# Nanobody design against a Moraxella caprae integrase domain

The target is a phage integrase central domain-containing protein from Moraxella caprae.

Target sequence: MDPLENRDAQKQNELIKRANTLNHFIDEWQTIQHAKNLAPDTYRKQNDNTARIRKSLGHLQITDISPATIIEFVNDIQKTRIYKGIEVKGVLKSILQIAVSRRIINHNPASDLTGTYT

Starting nanobody, numbered sequentially along the chain: QVQLQESGGGLVQAGGSLRLSCAASGTIFSIYNNGWYRQAPGKEREFVAAIFYTGGTFYADSVKGRFTISRDNAKNTVYLQMNSLKPEDTAVYYCAVQQYSDDSGYTKTYWGQGTQVTVSS

All structures here are predicted, and every binding outcome is computed from them rather than measured.

## CDR1, CDR2 and their CDR3 neighbours

Step 1 makes N33→R in CDR1 and Y100→T in CDR3, and predicted binding is weaker. N33 only grazes target H24, D27 and E28, while Y100 rests against target N23 and H24. The variant cannot be placed reliably, so the cause is unclear. The starting nanobody remains the working design, the best so far and the base for each new step.

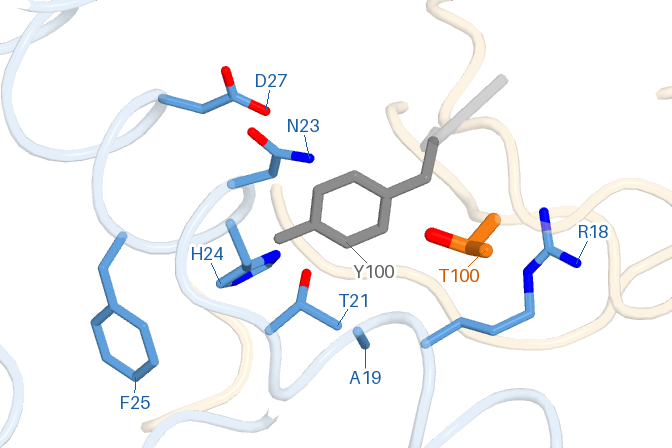
Y100→T, overlaid on the earlier pose near target N23 and H24, with the old side chain gray, the new one orange and target residues blue. Dashes in these pictures mark polar contacts in a single prediction; the text follows the consensus of the predictions, so the two can differ.

Step 2 combines A50→L, Y53→L and G56→V in CDR2, and computed binding goes down. Y53 lies against target A19, N20, H24 and F25 and hydrogen-bonds to N20, a bond leucine's side chain cannot make. The two small residues, which skim target T31 and R102, also gain bulk. Without a dependable model, neither explanation can be confirmed.

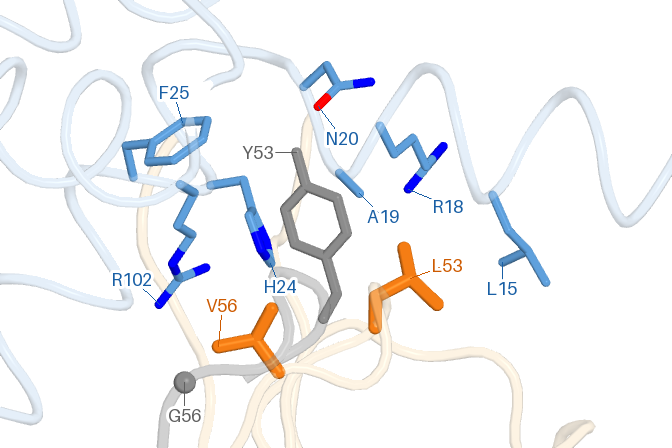
Y53→L and G56→V near target N20, H24, F25 and R102.

With I31→G and F58→L in step 3, the nanobody is predicted to bind more weakly. I31 contacts target L15, and F58 covers target I32 and A35. Both mutations remove hydrophobic surface, a plausible cost, though the new pose is uncertain.

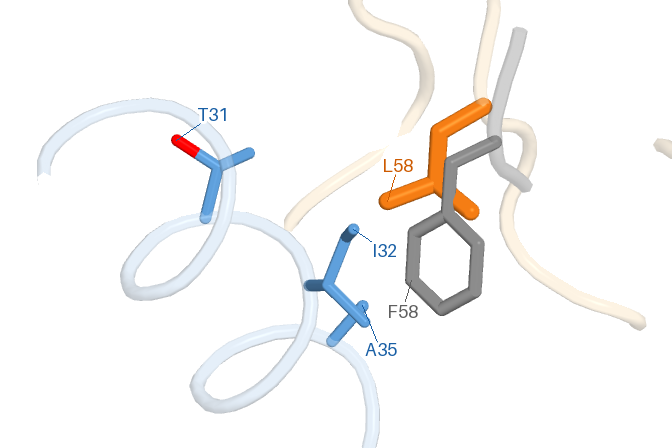
F58→L beside target T31, I32 and A35.

Step 4 tries Y53→R, Y106→E and T107→F, and predicted binding is about the same. R53 keeps the hydrogen bond to target N20 and adds bonds to H24 and the A19 backbone. F107 trades threonine's bond to target D27 for contact with D27, Q30 and H34, while position 106 stays out of steady contact. Binder Y100 moves from target N23 and H24 to R54. Gains and losses seem to balance, and nothing is carried forward.

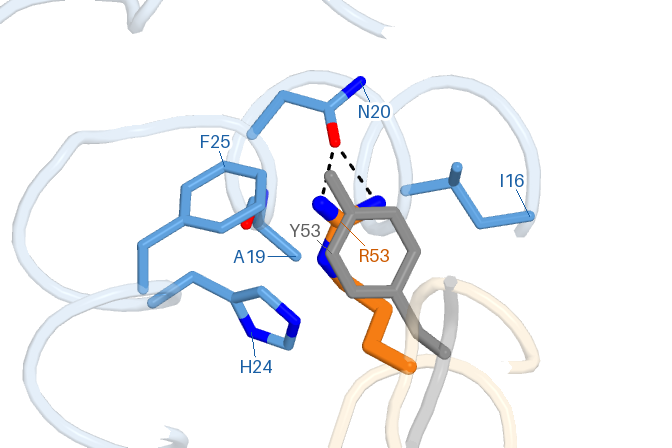
Y53→R near target A19, N20 and H24.

Step 5 introduces I28→Y, I31→S and T107→Y, and the modelled interface deteriorates. Binder I28 and I31 both sit near target L15, the former only loosely, and T107 bonds to target D27. Polar serine may suit L15 poorly, but no trustworthy pose emerges to show it.

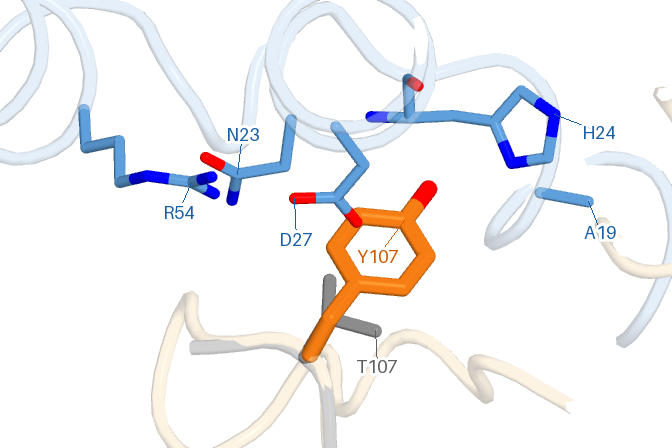
T107→Y, overlaid on the earlier pose near target H24 and D27.

After G56→N and F58→I in step 6, computed binding goes down. G56 lies at the fringe of target R102, and isoleucine lacks the flat ring that F58 presents to target I32 and A35. The placement is again unresolved.

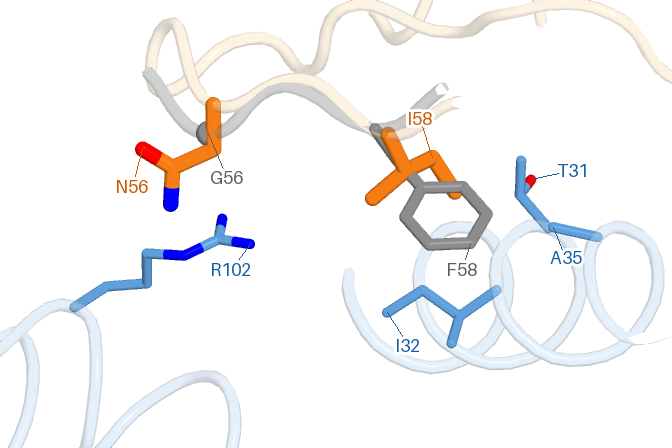
F58→I and G56→N near target I32, A35 and R102.

## The surface around target D27

Step 7 changes CDR3 with Q98→H, Y100→L and T107→F, and predicted binding is stronger. Where Q98 only brushes target D27 and T31, H98 sits against D27 and hydrogen-bonds to it. Binder N33 gains a bond to the same carboxylate. F107 keeps contact with D27 but gives up threonine's bond, and L100 hardly reaches target N23. Better pairing of D27 may explain the gain, though no mutation is isolated. All three enter the working design.

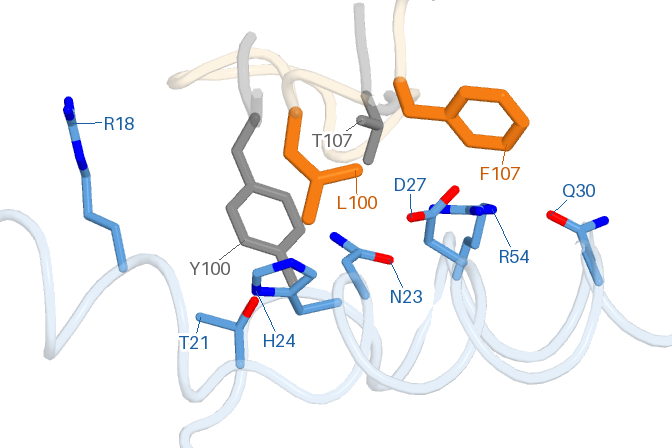
Y100→L and T107→F near target N23, H24 and D27.

Step 8 pairs N33→R with G105→D, and computed binding goes down sharply. In the working design, N33 bonds to target D27, and G105 lies just within reach of target N23 and R54. Both new charges look complementary to nearby target residues, yet no credible complex results. Charge matching alone seems insufficient.

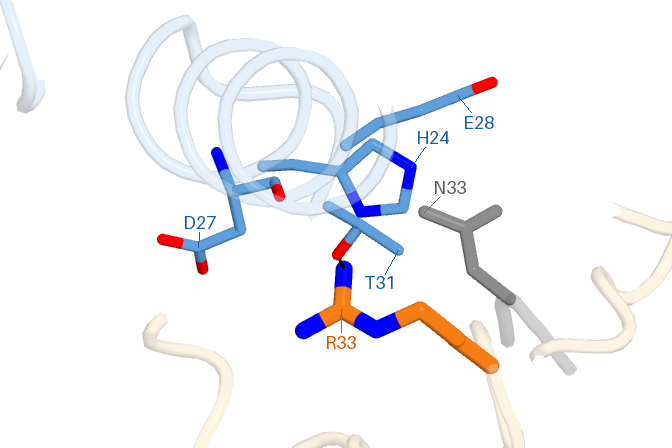
N33→R near target H24, D27, E28 and T31.

For F58→M and H98→K in step 9, predicted binding is much weaker. Flexible chains replace two rings, one against target I32 and A35, the other bonded to D27. Ring shape may matter, but the model is too uncertain to say.

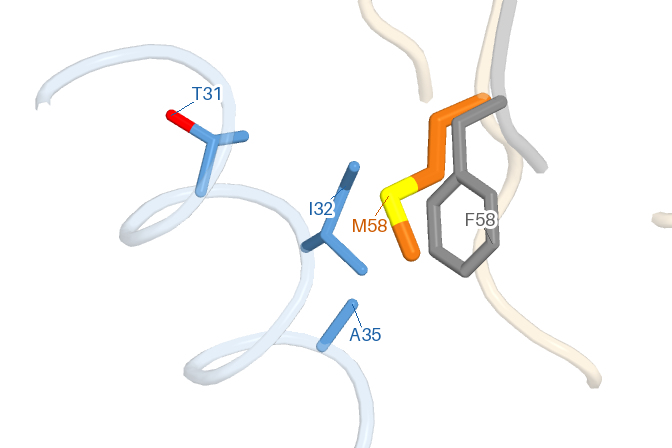
F58→M beside target T31, I32 and A35.

Step 10 brings Y32→V, N33→W and G105→H, and the modelled interface deteriorates badly. Binder Y32 leans on target H24, and valine has less reach. Tryptophan may be too large for the site where N33 bonds to target D27, while G105 has little contact to lose. The variant finds no convincing position.

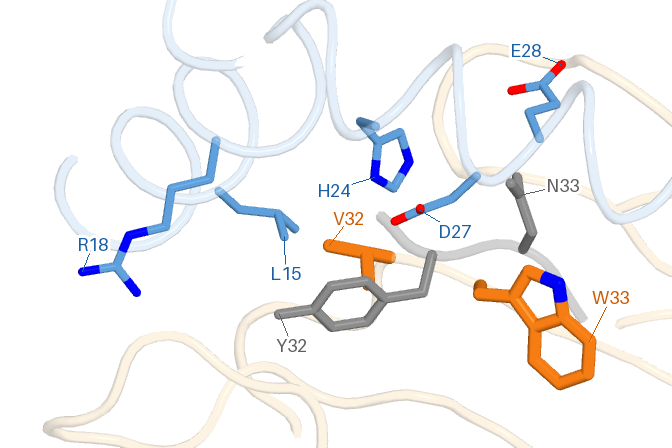
Y32→V and N33→W near target H24, D27 and E28.

In step 11, H98→F, L100→Y and F107→Y give a nanobody predicted to bind more weakly. The pose shifts: F98 meets target T31, Y100 reaches R54, and Y107 bonds to T31 and the D27 backbone. Meanwhile, positions 98 and 33 both lose their bonds to target D27, and Y53 loses those to N20 and the A19 backbone. The new contacts apparently fail to compensate.

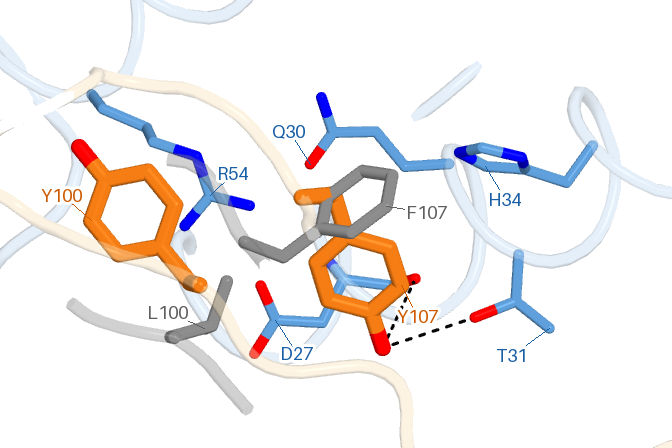
F107→Y and L100→Y near target D27, Q30, T31 and R54, with the old binder overlaid on the new pose.

## CDR2 and the adjoining target helix

Step 12 applies Y32→E, T54→N and F58→R, and computed binding goes far down. Charges replace the rings that meet target H24, I32 and A35, and binder T54's contact with target F25 and bond to R102 are put at risk. No reliable structure separates these effects.

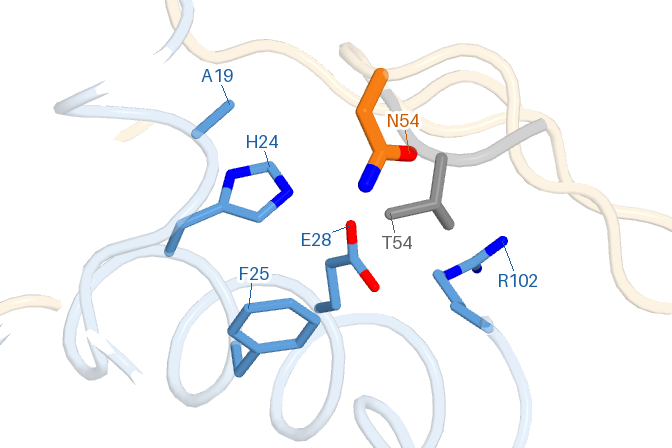
T54→N near target F25, E28 and R102.

With Y32→F, F52→V and H98→P in step 13, predicted binding is far weaker. Position 32 loses only a hydroxyl near target H24. Valine, however, offers much less surface than F52 spreads across target E28, T31 and I32, and proline cannot donate H98's bond to D27. These are likely costs, although the pose is undetermined.

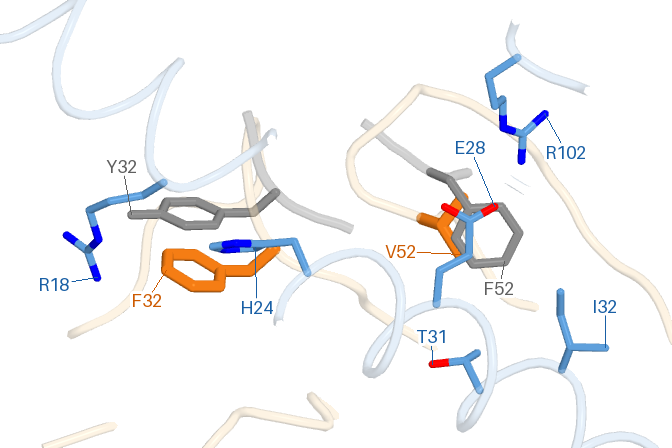
F52→V and Y32→F near target H24, E28, T31 and I32.

## CDR3 and the target surface from H34 to K55

Step 14 makes L100→I and T109→I, and the modelled interface improves. L100 has little contact, but I100 lies against target R54, probably using its aliphatic stem. I109 meets target H34, where threonine has no steady partner. The pose also shifts: N33 exchanges the target D27 side chain for its backbone and T31, and Y53 leaves target A19 and N20 to bond with D27. Added hydrophobic contact and this rearrangement may both contribute. The two mutations are kept.

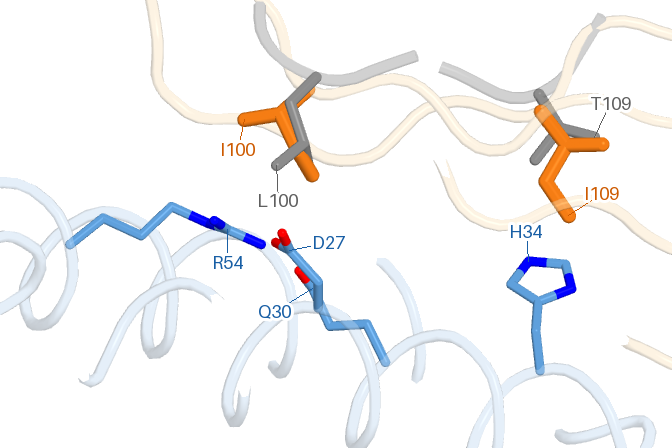
L100→I and T109→I near target H34 and R54, with the old binder overlaid on the new pose.

Step 15 tests I100→Y and Y106→L, and the nanobody is predicted to bind more weakly. Y100 still contacts target R54. In the working design, however, Y106 spans target N47, D48 and A51, and leucine holds none of these steadily. The F107 backbone also loses its bond to target N47. Despite a new bond from Y53 to target H24, the loss around N47 probably dominates.

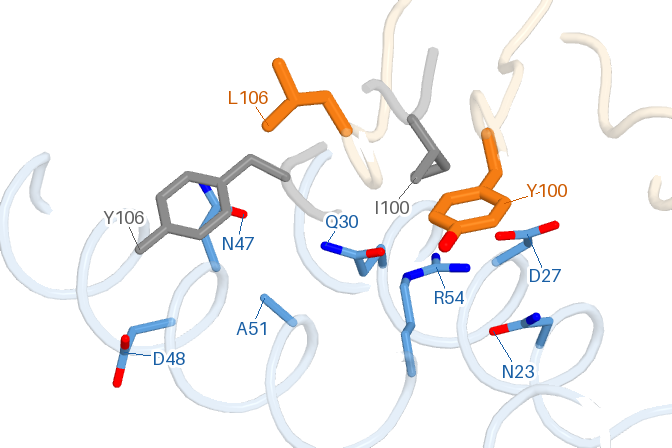
I100→Y and Y106→L near target N47, D48, A51 and R54.

After Y53→R and Y106→R in step 16, computed binding is essentially unchanged. R53 turns tyrosine's hydrogen bond with target D27 into a salt bridge and bonds to H24 and the R18 backbone. R106 keeps contact with target N47 and forms a salt bridge with D48, but leaves A51. The ion pairs may merely offset lost aromatic contact, and the working design stands.

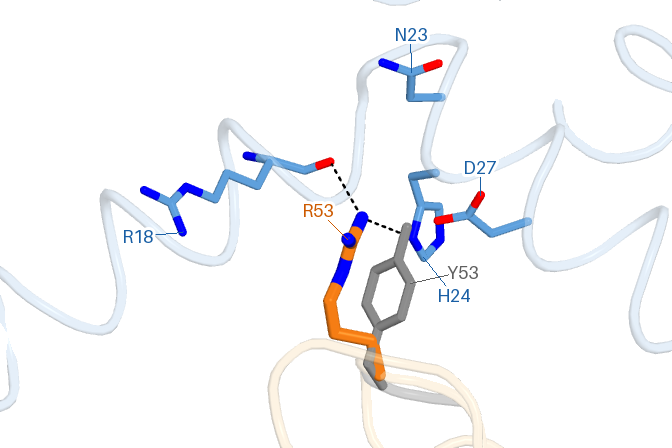
Y53→R near target R18, H24 and D27.

Step 17 combines Y53→R with G105→L, and predicted binding is much stronger. R53 again forms a salt bridge with target D27 and bonds to H24. Where glycine only skims target A51 and R54, leucine settles against A51, R54 and K55. Binder F47 gains a backbone bond to target N37, and F107 reaches target T31. Since Y53→R appears in two neutral steps, L105 is the likelier source of the gain, though it is never tested alone. Both mutations are kept.

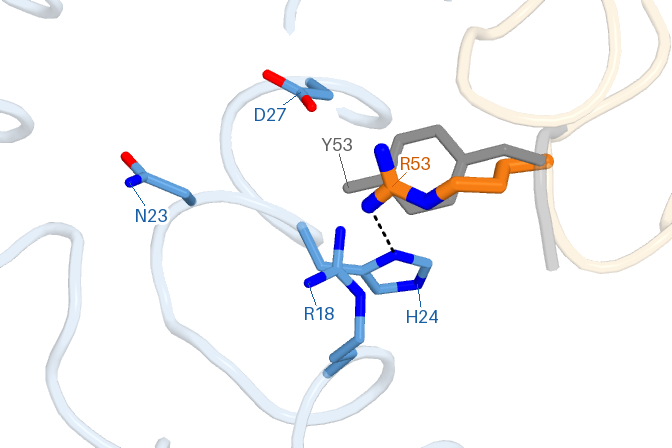
Y53→R beside target R18, N23, H24 and D27.

## What the target wants from a binder

The best design comes from step 17 and carries Y53→R, Q98→H, Y100→I, G105→L, T107→F and T109→I. It has a confidently modelled interface and is predicted to bind far more tightly than the starting nanobody.

Final sequence: QVQLQESGGGLVQAGGSLRLSCAASGTIFSIYNNGWYRQAPGKEREFVAAIFRTGGTFYADSVKGRFTISRDNAKNTVYLQMNSLKPEDTAVYYCAVHQISDDSLYFKIYWGQGTQVTVSS

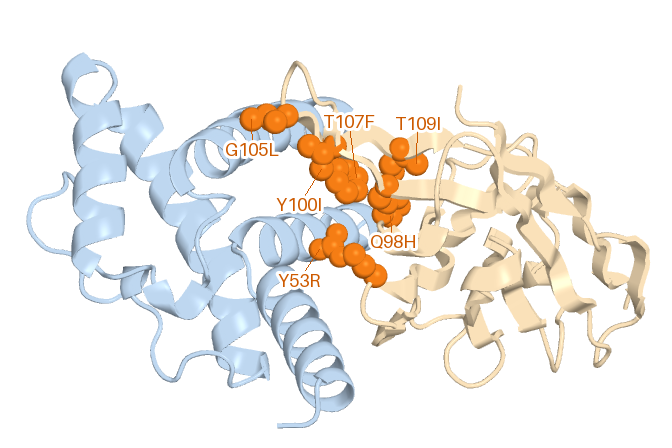
The whole final complex, with the target pale blue, the binder pale orange and side chains that differ from the start as orange spheres.

The predictions favor a polar centre around target H24, D27 and T31. Binder N33 hydrogen-bonds to the D27 backbone and T31, and H98 also bonds to T31 in the final pose. Position 53 can engage D27 with either tyrosine or arginine.

Around this centre, they favor aromatic and hydrophobic side chains. Framework F47 and CDR2 F58 cover target A35, and F52 spans target E28, T31 and I32. F107 lies along target Q30, T31 and H34, with I109 also on H34. On the neighbouring helix, branched aliphatic I100 and L105 meet target R54, with L105 extending to A51 and K55. Target N47 and D48 suit a long side chain with a polar end at binder position 106, tyrosine or arginine rather than leucine.

The predictions argue against enlarging binder N33, replacing Y32 or H98, or removing the rings at positions 52 and 58. Every variant with such a change has weaker computed binding, but each carries other mutations too, so these cautions are inferences.